# Shaping a nanobody against a nonstructural protein

The target is a nonstructural protein, with this sequence: MAHSDAVYVIHDRLINADVFMFMAQHDGIAKGHLHSFCNRCRRTDFALYRVAAFDCVDDVMVPVNAERVYLCDAKPEYLEQEDGNFEA

The starting nanobody, numbered sequentially along its chain, is: QWQLVESGGGLVQAGGSLRLSCTASGFTFSELGFGWYRQTAGNEREWVAFITSGGKAVYADSVKGRFTISRDNAKNTVYLQMNSLKPEDTAVYYCATLVFERRPTVTLKYYWGQGTPVTVSS

Co-folded model of the target and the binder:
Amino acid sequence: MAHSDAVYVIHDRLINADVFMFMAQHDGIAKGHLHSFCNRCRRTDFALYRVAAFDCVDDVMVPVNAERVYLCDAKPEYLEQEDGNFEA
Amino acid sequence: QWQLVESGGGLVQAGGSLRLSCTASGFTFSELGFGWYRQTAGNEREWVAFITSGGKAVYADSVKGRFTISRDNAKNTVYLQMNSLKPEDTAVYYCATLVFERRPTVTLKYYWGQGTPVTVSS
Repeated sequence: MAHSDAVYVIHDRLINADVFMFMAQHDGIAKGHLHSFCNRCRRTDFALYRVAAFDCVDDVMVPVNAERVYLCDAKPEYLEQEDGNFEA
Repeated sequence: QWQLVESGGGLVQAGGSLRLSCTASGFTFSELGFGWYRQTAGNEREWVAFITSGGKAVYADSVKGRFTISRDNAKNTVYLQMNSLKPEDTAVYYCATLVFERRPTVTLKYYWGQGTPVTVSS
């Protein structure tokens, strides 16, 4: 069973659409997912939203709310440079 | 096109019983979980019970042992059997489900019925 307490989406600002959805236990973990997503895509035109929250009651994920909450935009510095990946 | 309709509310004496029904249309009912909530005037809605798509039920502490949630997938209906009713159970009762919608952003949205009032007299 999933152990996350919320559902998150990555919103692509270039196309004004959500392009990825995932679960995580809290916002800090979700921001790490955004960072990794940016590096896989090699761009940072994304924002992170939380779209639902859950409580766990007797091992059942009970929906608490479904409010779409803006968390942050990705930053250009999220893109990692491959130090030592190349030699001049 | 989707709709939830509650029924079965009414006036009942303390200690009595009522059975609420929530009929869903326009959904893939068997794939969804459903909750019952209640609201008194001037207060936020309070979660009462939830049933998973697989039929596992969980309850708020205030109703455990008195209320039973169940579902009939053939009739697209969720029930709340309310026994040993107390005056503090007086409220408007709502059923709800949480549905994913994608266009072009993902929206998780509660769908609510119009509510069925329950009054428990002392």

Every complex described here is a computed model, and every binding outcome is a prediction drawn from such models rather than a measurement.

## The binder's CDR2 and CDR3 loops

The starting design, our first reference, has no reliably modelled position on the target, so its contacts are unknown. What happens when F100G and R102H remove an aromatic ring and a long, positive side chain from CDR3?

Prediction: Binding is essentially unchanged, and the reference stays. The variant's placement is also uncertain, so contacts cannot explain the result.

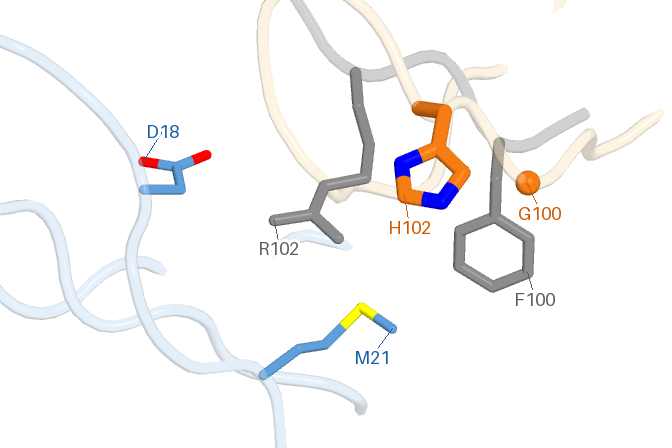
F100G and R102H with target Asp18 and Met21, showing old side chains in gray, new ones in orange and target residues in blue. Dashes in these pictures mark polar contacts in a single prediction; the text goes by what most predictions agree on, which may be fewer bonds.

Binder Val58 is a small hydrophobic residue in CDR2. How does V58R, which makes it long and positively charged, fare?

Prediction: The calculation disfavors it. Arginine may suit this position less well than valine, though neither model is firm enough to show why.

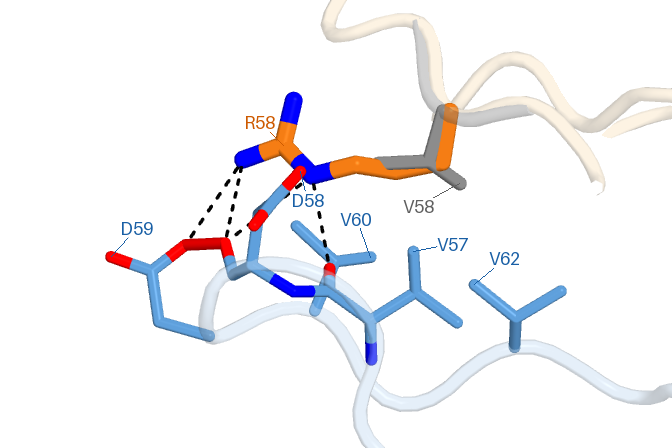
V58R with target Val57, Asp58, Asp59, Val60 and Val62, the old binder overlaid on the new pose.

What if both loops become more hydrophobic, through T52M in CDR2 and K109F in CDR3?

Prediction: This variant is less likely to bind, by the model. It finds no dependable docking position, and either replacement could be responsible.

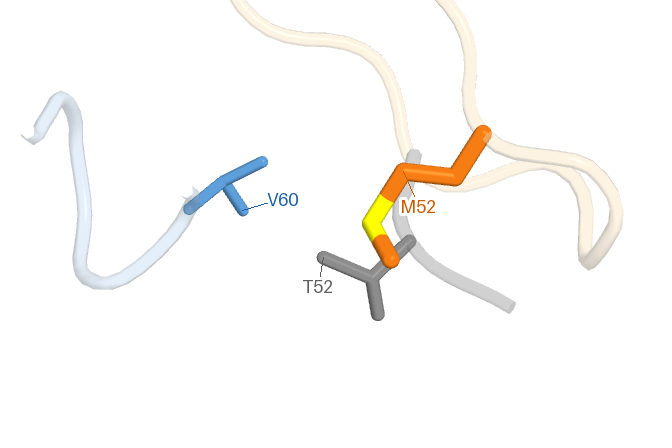
T52M with target Val60.

T52S and T105S each remove a methyl group while keeping a hydroxyl, in CDR2 and CDR3 respectively. What does that do?

Prediction: Binding is reduced in the calculation. The complex remains ill defined and offers no structural reason.

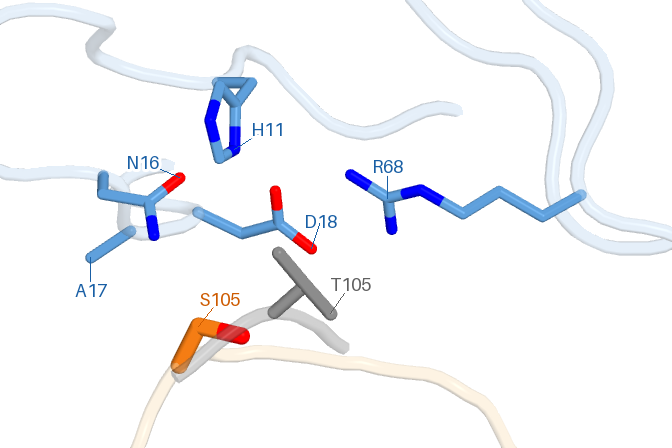
T105S with target His11, Asn16, Ala17, Asp18 and Arg68.

How does T52M fare alongside P104H, which exchanges a rigid CDR3 proline for histidine?

Prediction: The model finds about the same likelihood of binding, still without a clear placement. Neither replacement is kept.

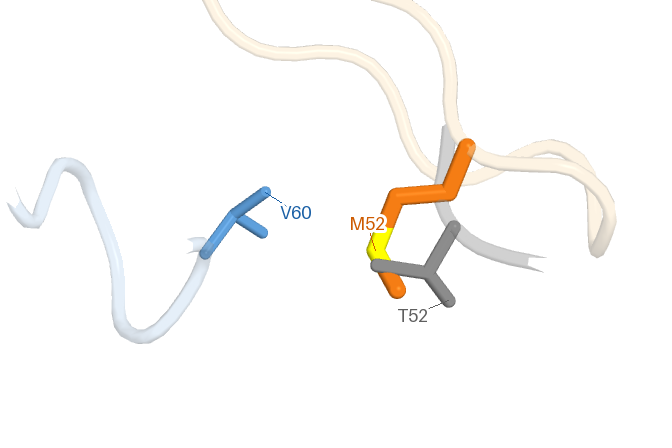
The T52M replacement, shown with target Val60.

Within CDR3, what follows when L98R puts a charge in place of a hydrophobic side chain and T105S trims a threonine?

Prediction: The pair is predicted to diminish binding. No trustworthy contacts are available to explain the loss.

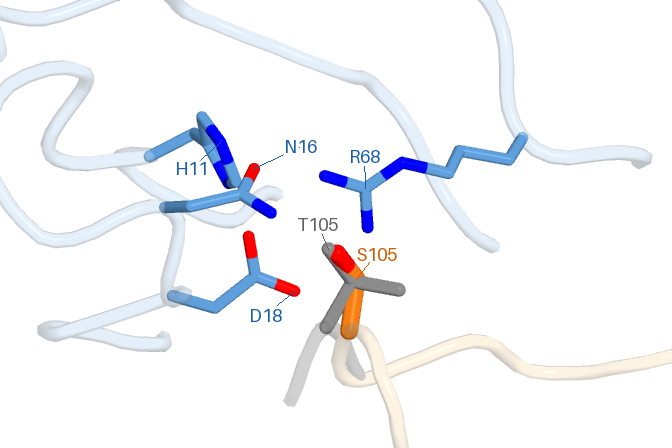
T105S with target His11, Asn16, Asp18 and Arg68.

Suppose two binder valines become polar, with V58D adding a negative charge to CDR2 and V106T a hydroxyl to CDR3. Which way does binding move?

Prediction: This is a predicted loss, with the docking unresolved. Both charges tried at position 58 now appear in disfavored variants, although aspartate's effect is not isolated.

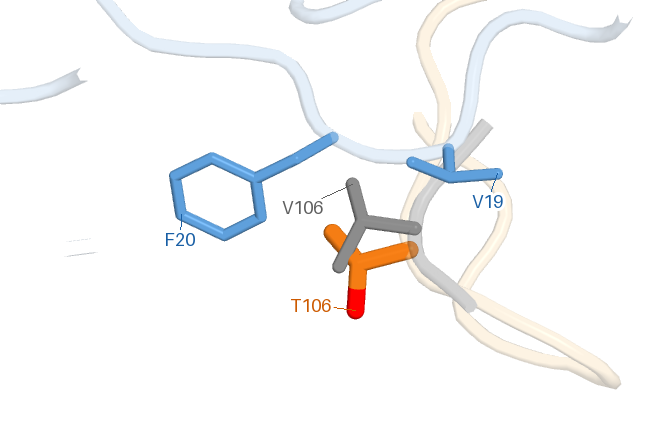
V106T with target Val19 and Phe20, the old binder overlaid on the new pose.

What if V58D is paired with P104D instead, placing an acidic side chain in each loop?

Prediction: The calculation disfavors this combination too. A preference for an uncharged residue at binder position 58 would fit, but there is no reliable geometry to support it.

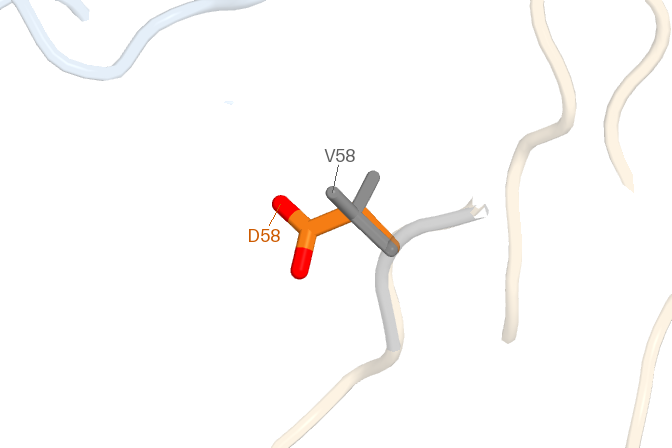
V58D, with the old binder overlaid on the new pose and no target residue near enough to draw.

P104L and K109L replace a proline and a lysine in CDR3 with leucines. How does the model respond?

Prediction: Binding stays about level, and the starting design remains the reference. Neither leucine keeps a consistent contact with the target, which may be why they add nothing.

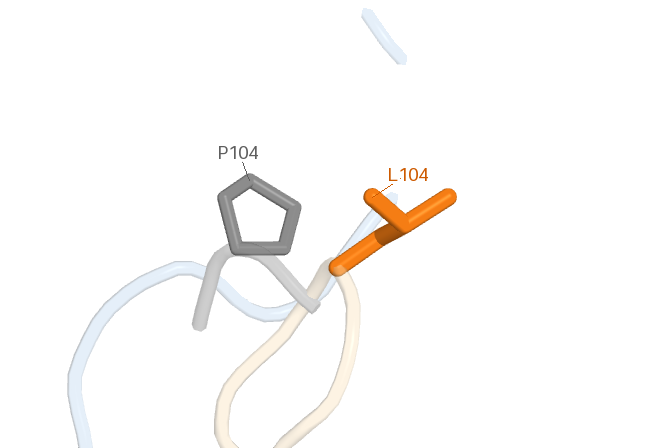
P104L, with the old binder overlaid on the new pose and no target residue within drawing range.

S53A removes a hydroxyl from CDR2, while F100L exchanges a CDR3 ring for a branched hydrophobic side chain. What is their joint effect?

Prediction: They are predicted to boost binding, and this variant becomes the reference. The binder now has a defined position, with its Leu100 resting against target Met21 and its Ala53 making no lasting contact. The hydrophobic pairing of leucine and methionine may contribute, but the two replacements share the credit.

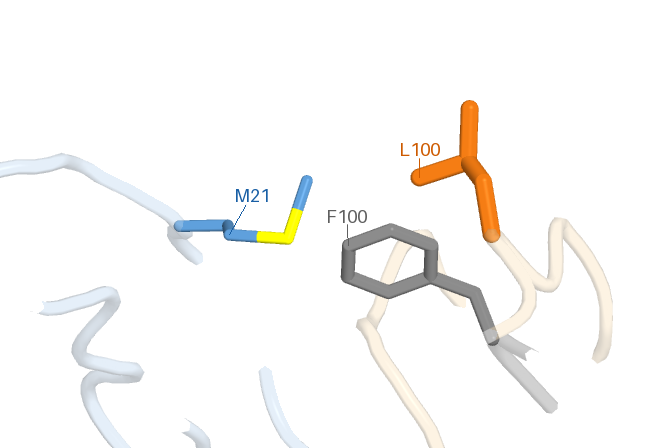
F100L with target Met21.

## The target's surfaces around Val60 and Asp18

In the new reference, binder Phe50 in CDR2 lies against target Val60, Val62 and Pro63. Binder Thr105 touches target Asp18 and hydrogen-bonds to its backbone. What do F50M and T105L do?

Prediction: The variant is less likely to bind, by the model, and its placement becomes uncertain. Methionine lacks the flat ring that covers the hydrophobic patch, and leucine has no hydroxyl for hydrogen bonding. Either could matter.

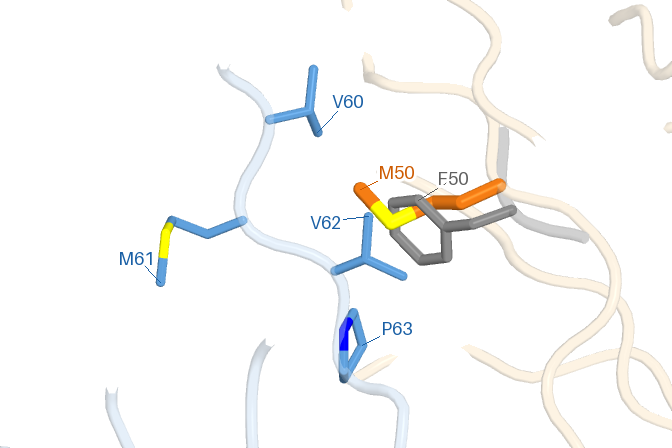
F50M with target Val60, Met61, Val62 and Pro63.

Binder Val58 nestles against target Val57 and Val60, while binder Thr105 meets target Asp18. How do two tyrosines, V58Y and T105Y, fare here?

Prediction: The result is a large predicted loss, with no dependable binding arrangement. The rings may be too bulky for one or both sites, which the reference fills with short, branched side chains.

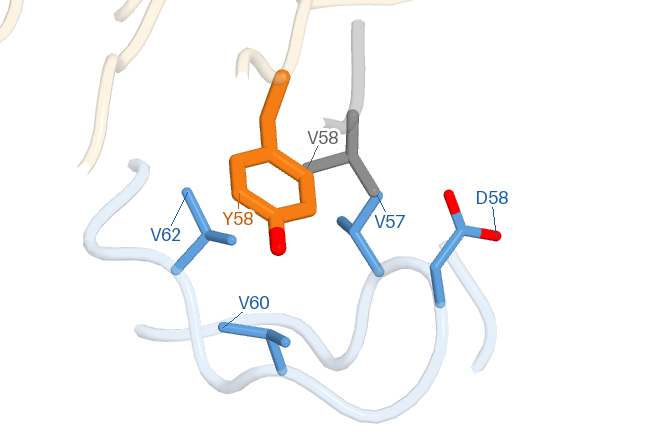
V58Y with target Val57, Asp58, Val60 and Val62.

Binder Tyr110 in CDR3 contacts target Pro63, Asn65 and Ala66, and hydrogen-bonds to the Asn65 backbone. What if Y110F removes its hydroxyl while V58L enlarges the side chain facing target Val57 and Val60?

Prediction: Binding is reduced, and the model no longer settles on a position. Leucine may fit the valine patch poorly, or phenylalanine may retain the ring's bulk without a compensating hydrogen bond.

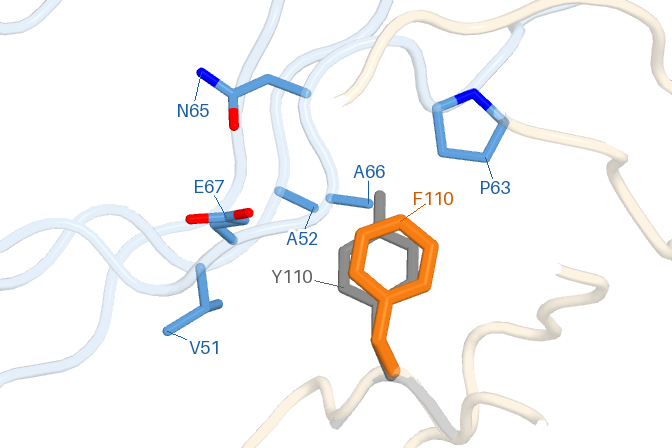
Y110F overlaid on the earlier pose, with target Val51, Ala52, Pro63, Asn65, Ala66 and Glu67.

In CDR3, binder Thr107 touches and hydrogen-bonds to target Asp18, and binder Leu108 leans on target Val7. What comes of charging both with T107R and L108D?

Prediction: The calculation disfavors the pair and cannot place it reliably. Arginine might seem a natural partner for target Asp18, but it is much longer than threonine, and aspartate is probably a poor match for target Val7.

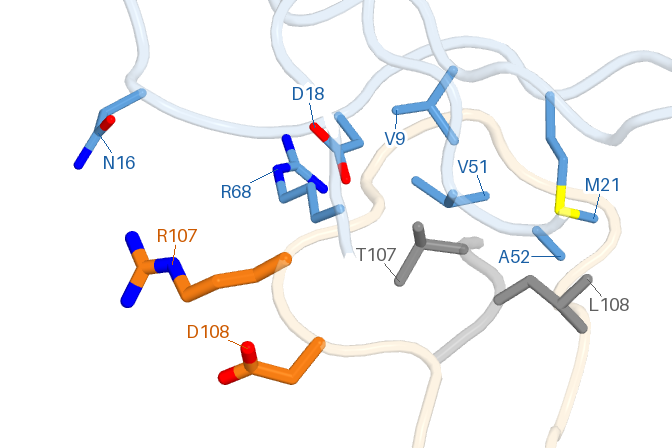
T107R and L108D overlaid on the earlier pose, with target residues including Val9, Asp18, Val51 and Ala52.

Binder Leu100 and Leu108 touch target Met21 and Val7, respectively. How do the opposite charges of L100D and L108K affect binding?

Prediction: They are predicted to diminish binding sharply, leaving no well-defined complex. Charged groups give up favorable interactions with water when pressed against nonpolar surfaces, a plausible cost at either position.

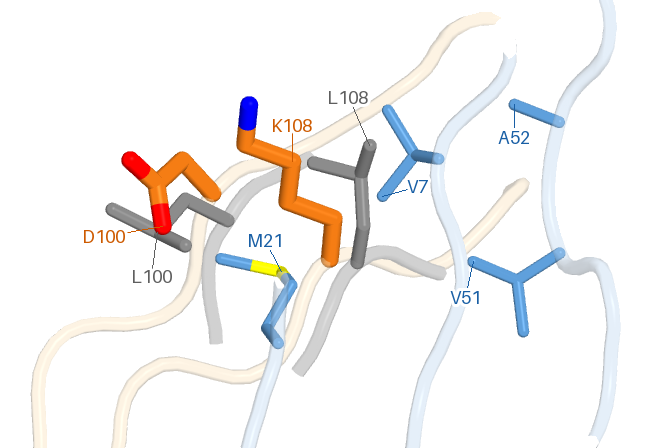
L108K and L100D overlaid on the earlier pose, with target Val7, Met21, Val51 and Ala52.

F50I replaces the ring over target Val60, Val62 and Pro63 with a smaller hydrophobic group, and T105K puts a positive charge where threonine meets target Asp18. What is the result?

Prediction: This is a predicted loss, and the docking is again unclear. Isoleucine may cover the patch less fully, and a nearby acid does not guarantee lysine a salt bridge.

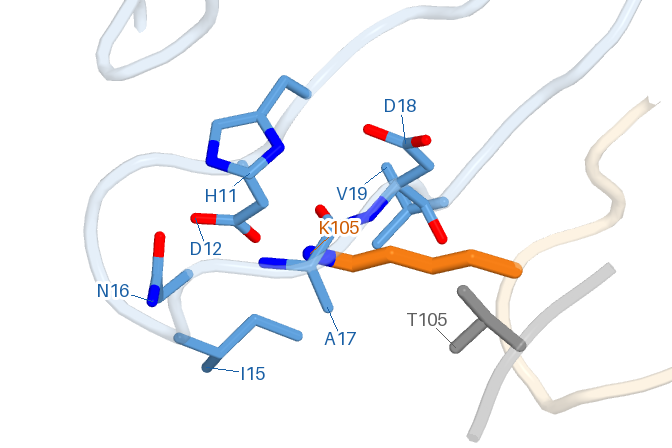
T105K overlaid on the earlier pose, with target residues including His11, Asp12, Asn16 and Asp18.

## The binder's CDR3, from position 104 to 110

Binder Tyr110 still lies against target Pro63, Asn65 and Ala66, with its hydrogen bond to the Asn65 backbone. What does Y110L do alone?

Prediction: It is strongly favored by the calculation and gives the new reference. Leu110 touches only target Pro63, but the whole binder shifts. Its framework Trp47 gains a hydrogen bond to target Asp55, and its Val106 backbone gains hydrogen bonds to target Asp18 and Arg68.

In exchange, binder Trp47 leaves target Val64, binder Leu100 leaves target Met21, and binder Thr105 loses its bond to the target's Asp18 backbone. The smaller side chain probably lets the binder seat itself better overall, so the benefit seems to arise away from the replaced residue.

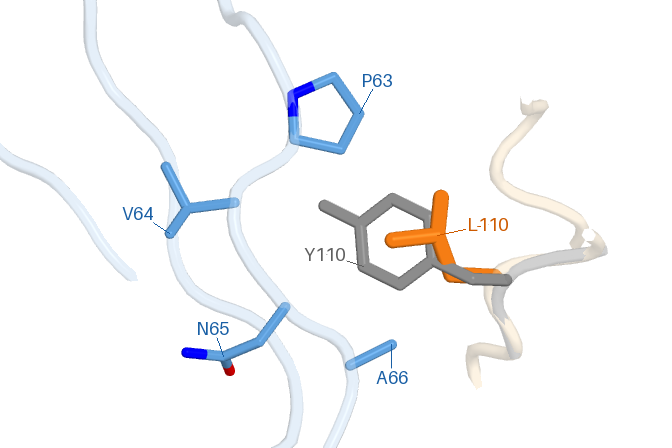
Y110L with target Pro63, Val64, Asn65 and Ala66, the old binder overlaid on the new pose.

Binder Pro104 only grazes target Asn16 and Ala17, while binder Leu108 now contacts target Val7 and Ala52. How do P104R and L108M fare?

Prediction: The pair brings a predicted gain and is carried into the reference. Binder Arg104 lies against target Asn16 and hydrogen-bonds to its backbone, while its own backbone bonds to that of target Asp18. Binder Met108 keeps leucine's partners and adds target Val51. Replacing proline frees a backbone NH, and flexible methionine may reach further across the nonpolar surface, but their contributions cannot be separated.

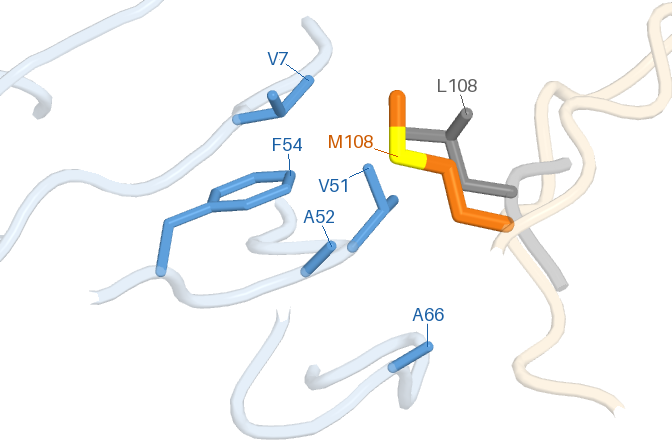
L108M with target Val7, Val51, Ala52, Phe54 and Ala66.

Binder Thr105 now touches both target Asp18 and Arg68. What happens when T105E introduces a negative charge?

Prediction: Binding is about unchanged, so the reference keeps threonine. Binder Glu105 forms a salt bridge with target Arg68 but no longer rests on Asp18. That lost contact, or the cost of drawing a charge out of water, may offset the attraction.

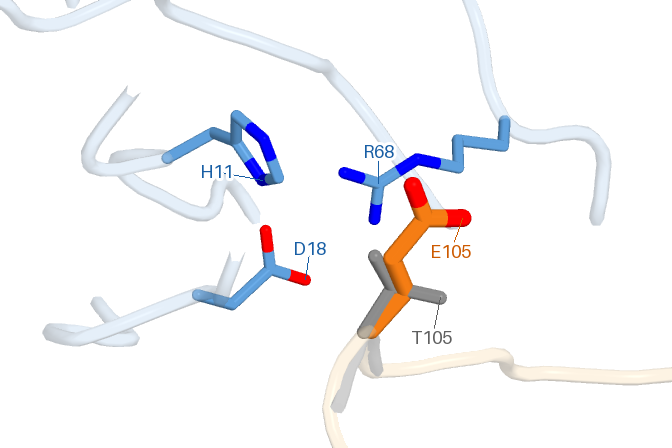
T105E with target His11, Asp18 and Arg68.

## The interface as a whole

The best design carries S53A, F100L, P104R, L108M and Y110L. By the model, it is far more likely to bind than the starting design, and its interface is confidently predicted.

Its sequence is: QWQLVESGGGLVQAGGSLRLSCTASGFTFSELGFGWYRQTAGNEREWVAFITAGGKAVYADSVKGRFTISRDNAKNTVYLQMNSLKPEDTAVYYCATLVLERRRTVTMKLYWGQGTPVTVSS

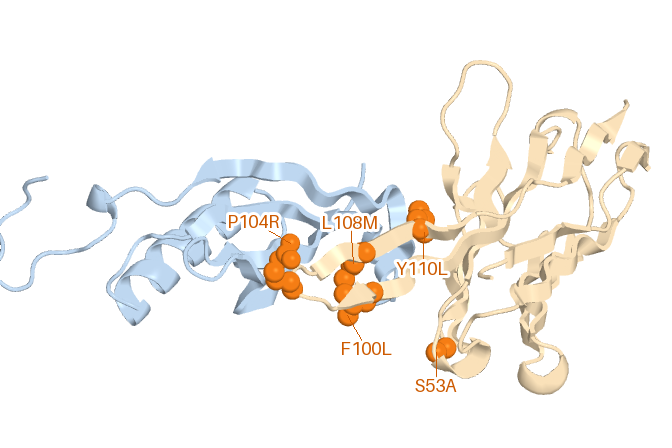
The final complex, with the target pale blue, the binder pale orange and side chains that differ from the start as orange spheres.

The predictions favor hydrophobic cover for the target's stretch from Phe54 to Pro63, supplied by binder Trp47, Phe50, Val58, Leu98 and Leu110, with Thr52 also touching target Val60. Hydrogen bonds accompany this packing: binder Tyr37 and Lys56 reach the backbones of target Pro63 and Asp58, respectively, and binder Trp47 reaches target Asp55. The clearest single preference is for leucine over tyrosine at binder position 110.

Elsewhere in CDR3, the favored design sets nonpolar Met108 against target Val7, Val51 and Ala52, and Val106 against target Val9. Binder Arg104 and Val106 hold the target's Asn16, Asp18 and Arg68 through hydrogen bonds involving backbone atoms. Binder position 105 accepts threonine or glutamate about equally.

The predictions argue against charge or extra bulk at binder position 58, charge at 98, 100 or 108, and removal of the Phe50 ring. Apart from V58R, these cautions rest on paired replacements, so they are less certain for any one position.